# Swapping residues in a minibinder against a PRC-barrel protein

The target is a PRC-barrel domain-containing protein from Caloramator.

Target sequence: MLRFLDIKGREVFFSNRKIGFLEDIIVDCKNKKIALYVINPTNEKGFYYARINDVTFEEDNIVLNNKCYKVNNIKNKWLQKYLLSRILGVNVMDDNSKDYGSLADVIFDEKTGNIRALVISLGIFDDLVNGRRVILLDNEDILNSKEIIVKNTSLEIINEISIV

Starting binder: MYVYSDNVKFDDGALYYIDLLRKEKGVKAIDVNVRKEDGKIYVNFVFISEDSVRPHQYIVPASEANETEAIAKGLAEALKEL

Predicted structure:
């Protein structure tokens, strides 16, 4: 299990050479899984994409097992709305429009790409006092750049205490 | 439907499969990247539909197909799996 914000900005290596940094993730919102990793290459313009099976997470680094490929334009409006960085900060509500906070991070299985849980911020003060909420993701929950709606049956809340 | 590619040609078979992906699978956009490496043709697709993004890779030896044929075969394979 990995948290996106723990891996964002990690150095990416191919054939023992640094090629760039992990910039973002493309999310398959309907299937609630990671579709692609987005790599910001050192000394080049544009972005590279890597499939889940082409990436291995080491302790401090990311290793590509296969050569990544350049997508024609990451500014493509169809892909931009599926960037996880565009989904972070979206308000989380239930079926009754009750406000649960904002999406702060996701927890996913790096082997399957399945998104398992949402990390929810209640604000800086509340996070320091009460910690962040972790909600297990249900197949019927709505997750995209416009809205996040959790079903009553998915409200398995695990409080996380932020250090400091 | 929008198809994003860099100097890639689609034959009539590929256009037929693209139309089926739009009509039967709800695909709204396709990104296609083709490269040759180590005697193989790698065709990387990204299929984009309502709230769904699905990557698909098709690989064939360059001795068995050209890039245009590889694209059409990869689209046909994707149509079965999506």
């Amino acid at each position: 299990m990995l948290r996106f914000l723990d891996i964002k900005g990690r150095e990416v290596f191919f054939s023992n050479r640094k090629i760039g940094f992990l910039e973002d993730i493309i999310v398959d919102c309907k299937n609630k899984k990671i579709a692609l990793y987005v790599i910001n290459p050192t000394n080049e313009k544009g972005f590279y994409y890597a499939r889940i099976n082409d990436v291995t997470f080491e302790e401090d680094n990311i290793v590509l097992n296969n050569k990544c490929y350049k997508v024609n334009n990451i500014k493509n409006k169809w892909l931009q709305k599926y960037l996880l960085s565009r989904i972070l900060g979206v308000n989380v509500m239930d079926d009754n429009s009750k406000d649960y906070g904002s999406l702060a991070d996701v927890i996913f299985d790096e082997k399957t790409g399945n998104i398992r849980a949402l990390v929810i911020s209640l604000g800086i003060f509340d996070d320091l006092v009460n910690g962040r909420r972790v909600i297990l993701l249900d197949n019927e929950d709505i997750l995209n750049s416009k809205e996040i709606i959790v079903k009553n049956t998915s409200l398995e809340i695990i409080n996380e205490i932020s250090i400091v | 439907m929008y198809v994003y590619s860099d100097n890639v040609k689609f034959d009539d078979g590929a256009l037929y499969y693209i139309d089926l992906l739009r009509k039967e699978k709800g695909v709204k956009a396709i990104d296609v990247n083709v490269r040759k490496e180590d005697g193989k043709i790698y065709v990387n697709f990204v299929f984009i539909s309502e709230d769904s993004v699905r990557p698909h890779q098709y690989i064939v030896p360059a001795s068995e197909a050209n890039e245009t044929e590889a694209i059409a075969k990869g689209l046909a394979e994707a149509l079965k799996e999506l």

All structures and outcomes here are computational predictions, not measurements.

## Tyrosine 4 to threonine, valine 46 to tryptophan

Q: The binder's Tyr4 rests against target Asn76 and Trp78, and its Val46 against target Leu36. Which way do these swaps move predicted binding?

A: Sharply downward, with no reliable bound structure. Tryptophan may crowd the interface, or threonine may be too short to replace the ring.

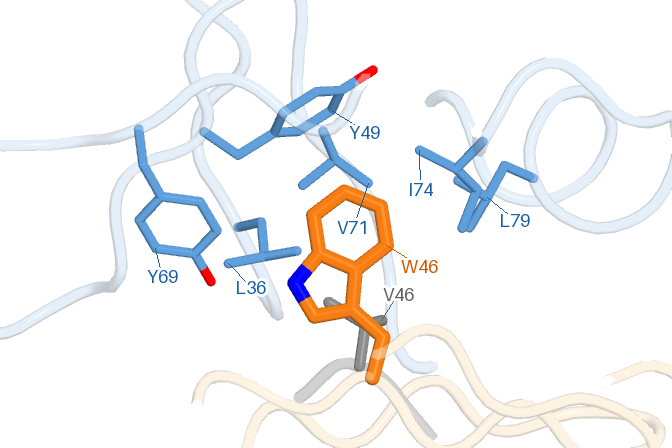
Valine 46 to tryptophan near target Leu36 and Tyr49, with the old side chain gray, the new one orange and target residues blue. In every panel, a dashed line is a polar contact in that particular model; only those that persist from model to model count as bonds in the text.

## Lysine 28 to glycine, aspartate 51 to asparagine

Q: Binder Lys28 lies against target Trp78, while binder Asp51 pairs backbones with target Cys29 and Lys30. Is this variant predicted to bind more tightly or more loosely than the start?

A: Neither; it does about as well. Glycine gives up the Trp78 contact, while asparagine preserves the backbone pairing, which may matter more.

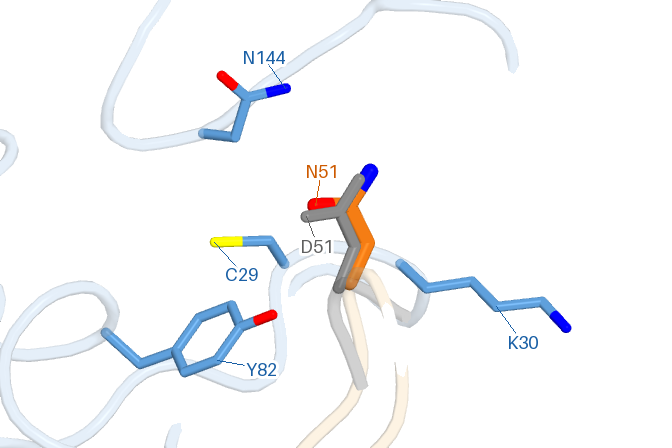
Aspartate 51 to asparagine beside target Cys29 and Lys30.

## Asparagine 33 to serine, glutamate 50 to histidine

Q: Binder Asn33 leans on target Tyr69, and binder Glu50 grazes target Tyr82. True or false: these swaps strengthen predicted binding.

A: False; it is essentially unchanged. Serine trades packing for a hydrogen bond to target Lys70's backbone, perhaps an even exchange, and histidine stays peripheral.

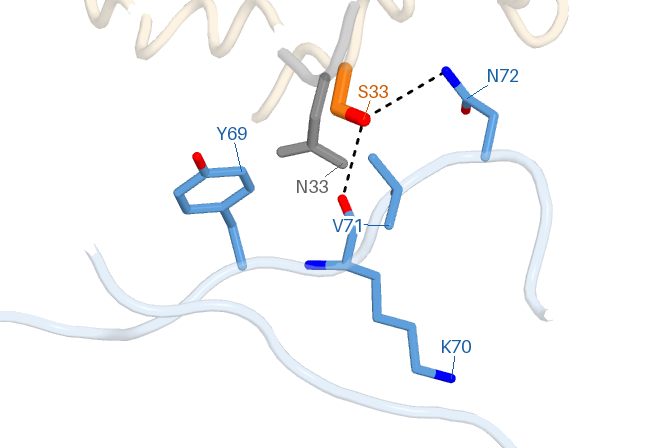
Asparagine 33 to serine near target Tyr69 and Lys70.

## Serine 5 to glutamine, aspartate 51 to asparagine

Q: Binder Ser5 has no consistent partner, and Asp51 uses its backbone. Claim: this variant and the start have similar predicted binding. True or false?

A: True, probably because little changes. Glutamine finds no partner either, while asparagine keeps the pairing and adds a backbone hydrogen bond to target Tyr82.

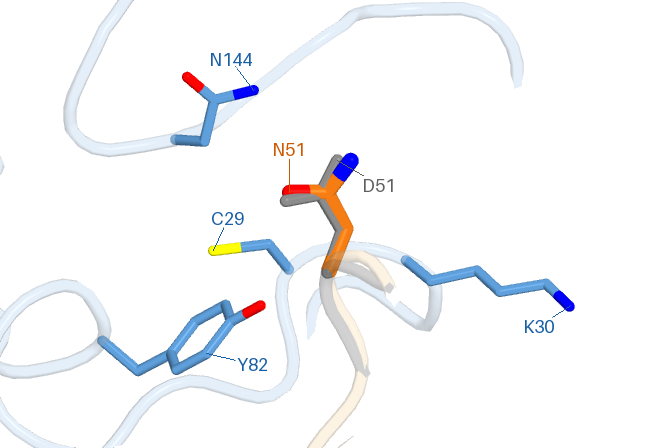
Aspartate 51 to asparagine near target Cys29, Lys30 and Tyr82.

## Asparagine 44 to glutamine

Q: In the binder's third strand, Asn44 touches target Tyr69. Should this swap go into affinity maturation?

A: Yes; predicted binding improves, making this the best design so far. The longer amide still meets Tyr69. Binder Asp6 gains a salt bridge to target Lys70, and binder Asp31 a hydrogen bond to target Tyr49, though other contacts go. The benefit may be indirect.

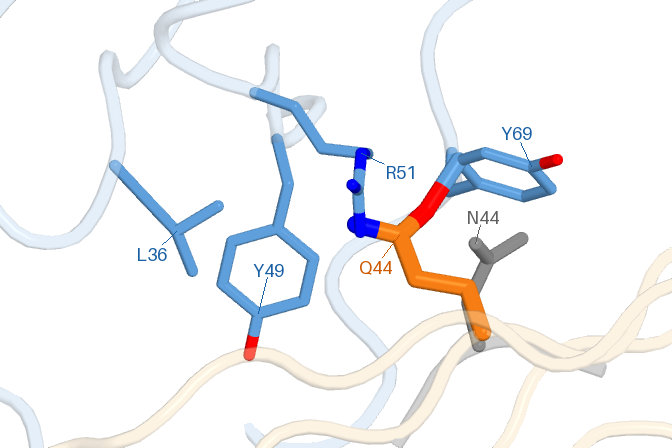
Asparagine 44 to glutamine beside target Tyr49 and Tyr69.

## Valine 32 to isoleucine, valine 53 to arginine

Q: Binder Val32's backbone hydrogen-bonds to target Asn72, and binder Val53 nestles among target Ile26, Ala35 and Tyr82. Where does predicted binding go?

A: Far down, and no convincing complex emerges. A long, charged arginine in a hydrophobic pocket is the likelier cause, though neither swap is isolated.

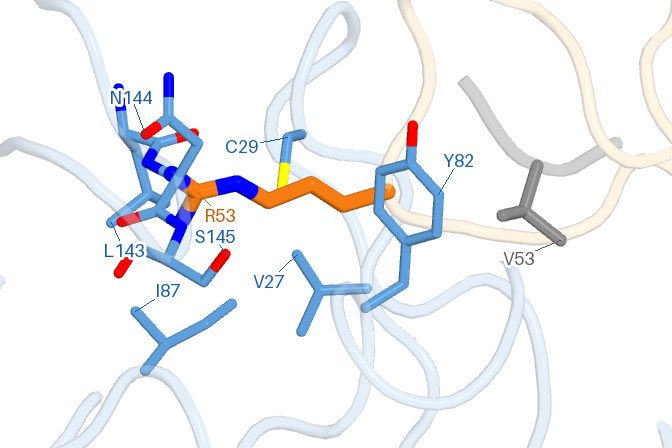
Valine 53 to arginine, overlaid on the earlier design's pose, near target Val27 and Tyr82.

## Serine 5 to alanine, glutamine 57 to histidine

Q: Binder Ser5 skims target Asn72; binder Gln57 touches target Arg51 and hydrogen-bonds to target Tyr69. Is modelled binding tighter or looser than in the best design so far?

A: Looser. Histidine bonds to Arg51 instead of Tyr69, and binder Asp6 loses its salt bridge. The rigid ring may fit this polar network poorly.

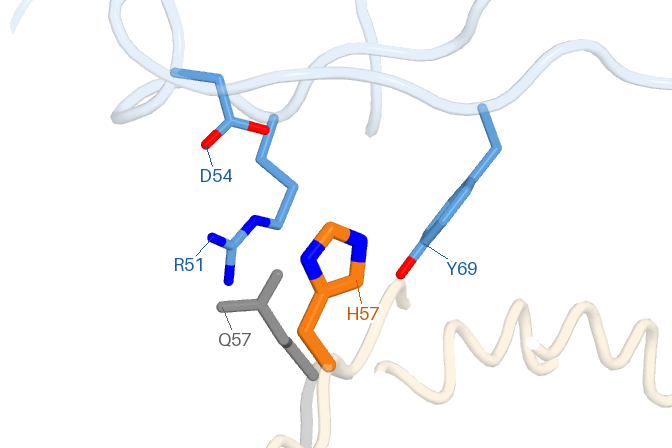
Glutamine 57 to histidine near target Arg51 and Tyr69.

## Lysine 28 to glutamate

Q: Lys28, in the binder's second strand, meets target Trp78. True or false: glutamate strengthens predicted binding.

A: False; it weakens. The Trp78 contact and binder Asp6's salt bridge disappear. Since glycine is tolerated in an earlier pair, the negative charge may hurt more than the lost packing.

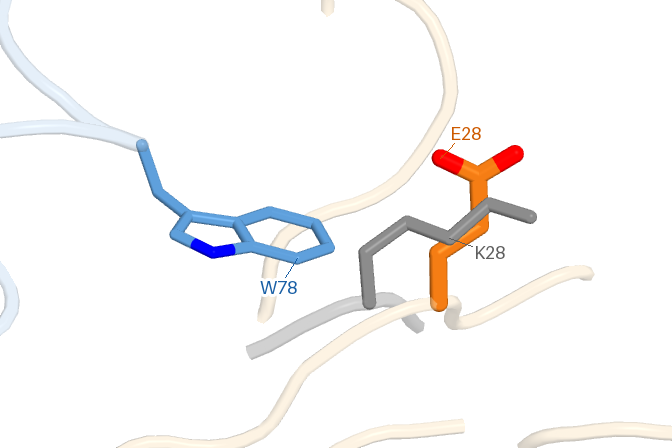
Lysine 28 to glutamate beside target Trp78.

## Asparagine 33 to methionine, glutamate 50 to glutamine

Q: Binder Asn33 now hydrogen-bonds to target Lys70 and Asn72, and binder Glu50 forms a salt bridge with target Lys81. Claim: predicted binding holds level. True or false?

A: False; it is much worse. Methionine reaches target Tyr49 and Tyr69 but cannot replace the hydrogen bonds, and neutral glutamine forfeits the bridge. Either loss could contribute.

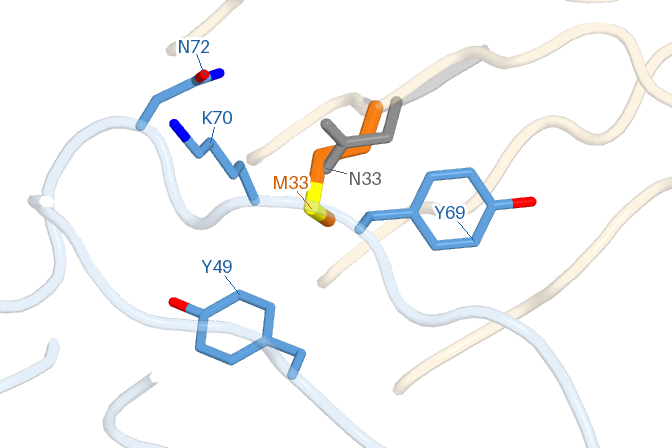
Asparagine 33 to methionine near target Tyr49, Tyr69 and Asn72.

## Aspartate 6 to tyrosine, glutamine 44 to glycine

Q: Binder Asp6 pairs with target Lys70, and binder Gln44 rests on target Tyr69. Should these swaps advance?

A: No; predicted binding falls steeply, and the binder cannot be placed reliably. Tyrosine removes a charge, and flexible glycine may destabilize its strand.

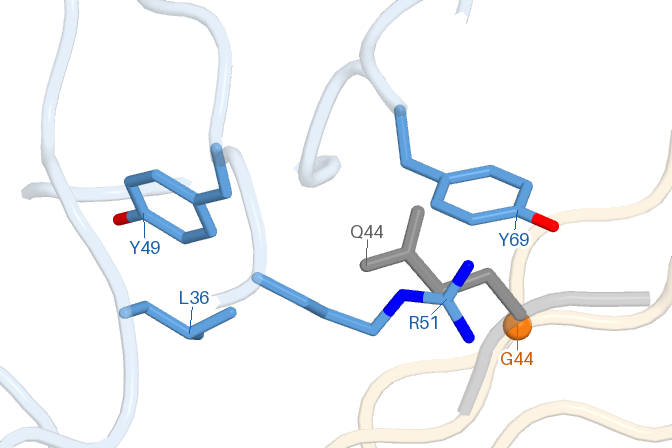
Glutamine 44 to glycine beside target Tyr69.

## Aspartate 6 to proline, serine 52 to alanine

Q: Binder Asp6 bridges to target Lys70, while binder Ser52 hydrogen-bonds to target Asp28. Which direction does predicted binding take?

A: Steeply downward. Proline touches target Asn72 and alanine stays against target Lys30, but such packing apparently cannot replace the polar links.

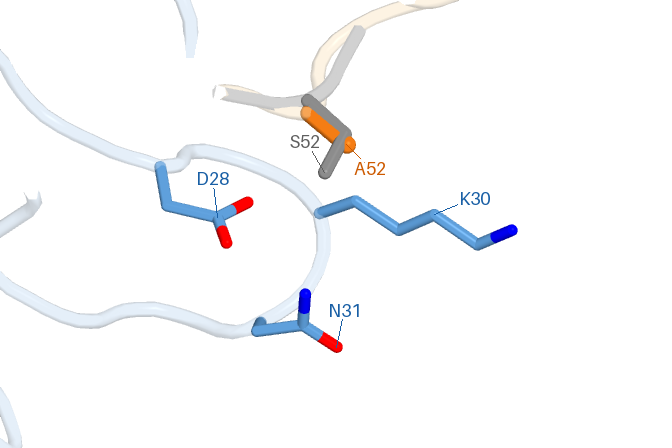
Serine 52 to alanine near target Asp28 and Lys30.

## Aspartate 31 to glutamate

Q: Binder Asp31 hydrogen-bonds to target Tyr49 and Asn72. Is the longer acid expected to bind more tightly or more loosely?

A: More loosely. Glutamate bonds to target Asn76 instead, and binder Val32 also lets go of Asn72. With charge unchanged, reach is the likely problem.

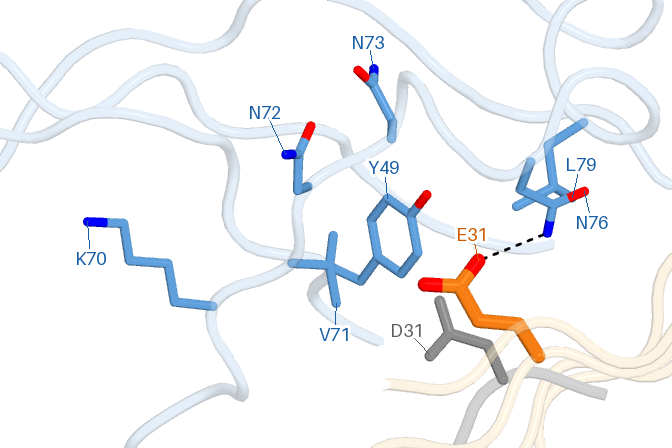
Aspartate 31 to glutamate among target Tyr49, Asn72 and Asn76.

## Tyrosine 42 to lysine, isoleucine 48 to phenylalanine

Q: Binder Tyr42 brushes target Tyr69, and binder Ile48 sits against target Trp78, Leu79 and Tyr82. True or false: these swaps strengthen predicted binding.

A: True, and both carry forward. Lysine remains marginal, while phenylalanine lies against Trp78 and Leu79, a helical patch that plausibly suits an aromatic ring. Binder Arg35 also gains hydrogen bonds to the backbone of target Lys67 and Cys68. Neither swap can take sole credit.

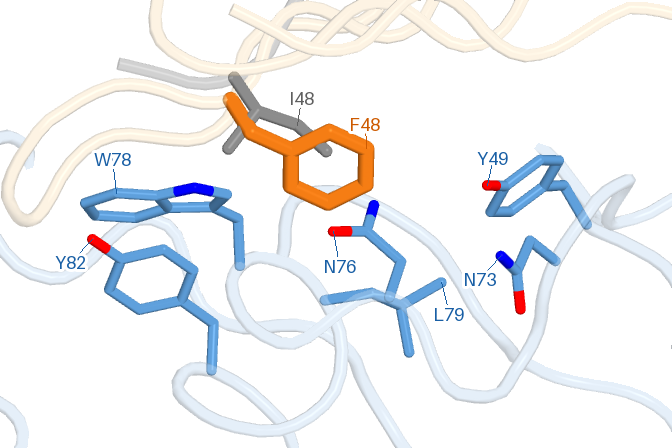
Isoleucine 48 to phenylalanine beside target Trp78 and Leu79.

## Valine 32 to leucine, aspartate 51 to glutamate

Q: The binder's backbone bonds to target Asn72 at Val32, and to target Cys29, Lys30 and Tyr82 at Asp51. Claim: predicted binding matches the best design so far. True or false?

A: False; it is worse. Leucine keeps its bond, but glutamate loses the one to Cys29, suggesting that extra length disturbs the binder's loop.

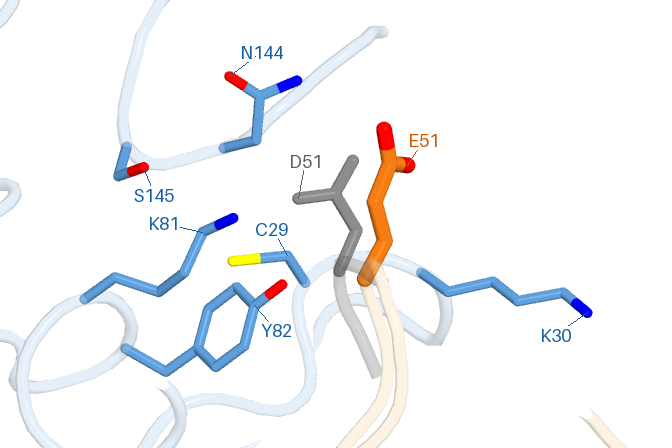
Aspartate 51 to glutamate near target Cys29 and Lys30.

## Valine 53 to phenylalanine

Q: Val53, in the binder's fourth strand, fits among target Ile26, Ala35 and Tyr82. Does phenylalanine belong in affinity maturation?

A: No; predicted binding drops heavily, leaving no dependable complex. Phenylalanine is hydrophobic too, so size is the probable obstacle, as it may be for arginine.

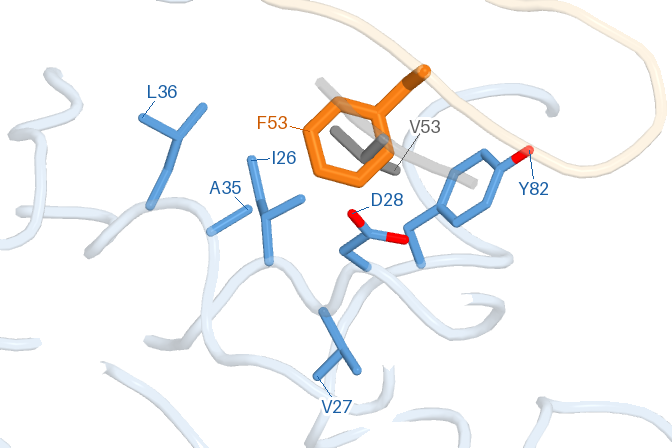
Valine 53 to phenylalanine among target Ile26, Ala35 and Tyr82.

## Tyrosine 2 to glutamate, aspartate 51 to asparagine

Q: Binder Tyr2 only grazes target Trp78, and binder Asp51 pairs backbones with target Cys29 and Lys30. Which way does predicted binding move?

A: Upward, and both swaps stay. Glutamate has no lasting contact. Asparagine keeps the pairing, settles against target Cys29 and Asn144, and hydrogen-bonds to target Leu143's backbone. That may help, but earlier pairs containing it are neutral, so the glutamate or previously kept swaps could matter.

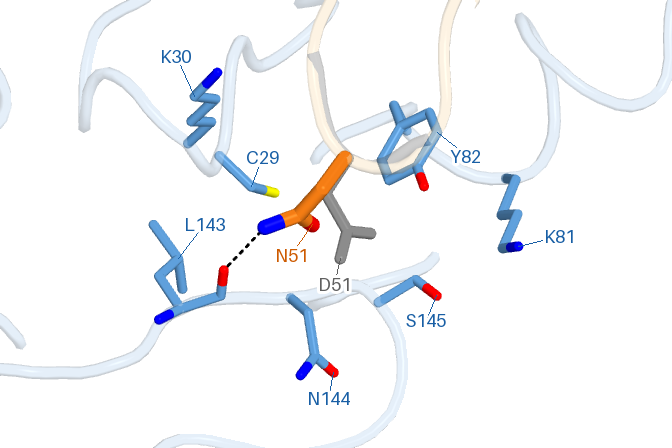
Aspartate 51 to asparagine near target Cys29, Leu143 and Asn144.

## Lysine 28 to phenylalanine, glutamate 50 to glutamine

Q: Binder Lys28 contacts target Trp78, and binder Glu50 bridges to target Lys81. Is modelled binding tighter or looser with these swaps?

A: Far looser, with no trustworthy placement. Both variants containing Gln50 fare badly, hinting that the salt bridge matters, though neither isolates it.

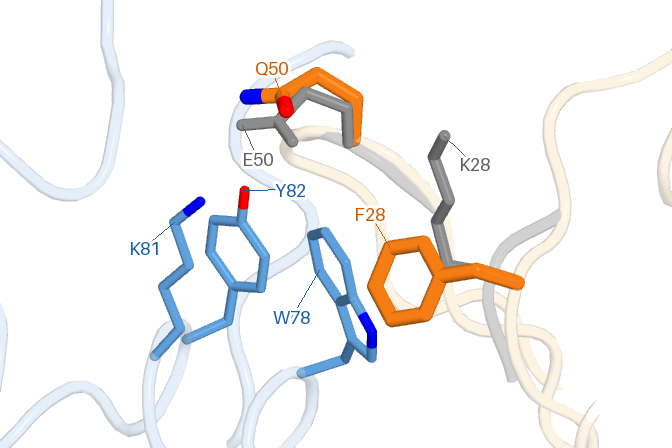
Lysine 28 to phenylalanine and glutamate 50 to glutamine, overlaid on the earlier design's pose, near target Trp78 and Lys81.

## Serine 5 to alanine, glutamine 44 to asparagine

Q: Binder Ser5 skims target Asn72, and binder Gln44 touches target Tyr69. True or false: these swaps improve predicted binding.

A: False; it stays about level, and neither is kept. Both contacts persist, though binder Gln57 loses its bond to Tyr69. The contacts do not explain why undoing an earlier gain costs so little.

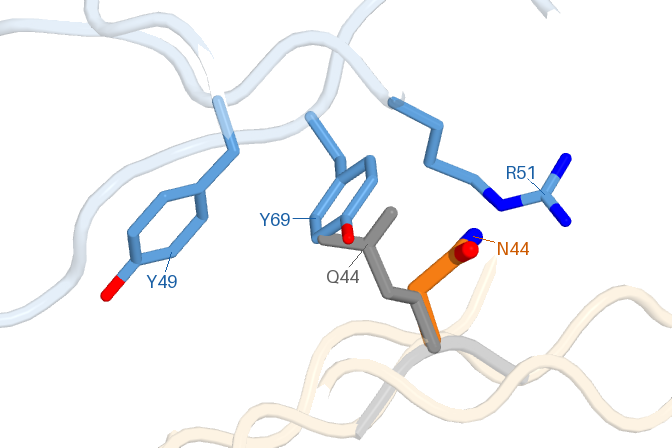
Glutamine 44 to asparagine beside target Tyr69.

## What this target wants

The best design overall combines tyrosine 2 to glutamate, tyrosine 42 to lysine, asparagine 44 to glutamine, isoleucine 48 to phenylalanine and aspartate 51 to asparagine. It is predicted to bind far better than the start, with a confidently modelled interface.

Final binder: MEVYSDNVKFDDGALYYIDLLRKEKGVKAIDVNVRKEDGKIKVQFVFFSENSVRPHQYIVPASEANETEAIAKGLAEALKEL

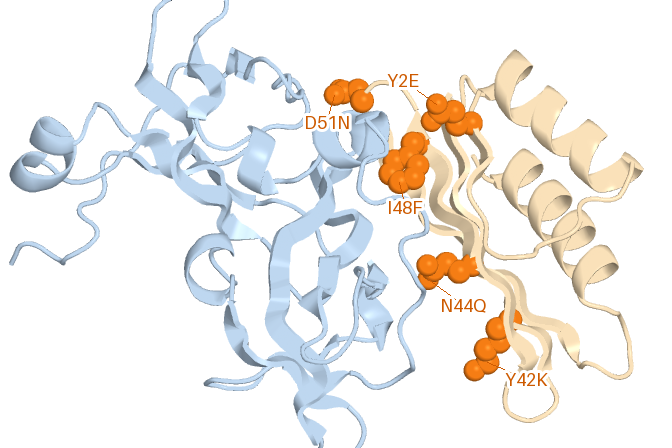
The final complex, with the target pale blue, the binder pale orange and side chains changed from the start as orange spheres.

The predictions favor hydrophobic side chains sized to their sites. Binder position 53 wants a compact one such as valine, as probably does 46, while 48 accommodates an aromatic ring against target Trp78 and Leu79.

Around these, they favor precisely placed polar groups. Binder Asp31 and Asn33 hold target Asn72, binder Ser52 meets target Asp28, and binder Asn51 pairs backbones with target Cys29 and Lys30. Acids at binder positions 6 and 50 complement target Lys70 and Lys81.

They disfavor bulk at binder position 53 and glutamate at 28 or 31. Less certainly, since the evidence comes from paired swaps, they also argue against glutamate at 51 and against trading hydrogen bonds or salt bridges for packing alone.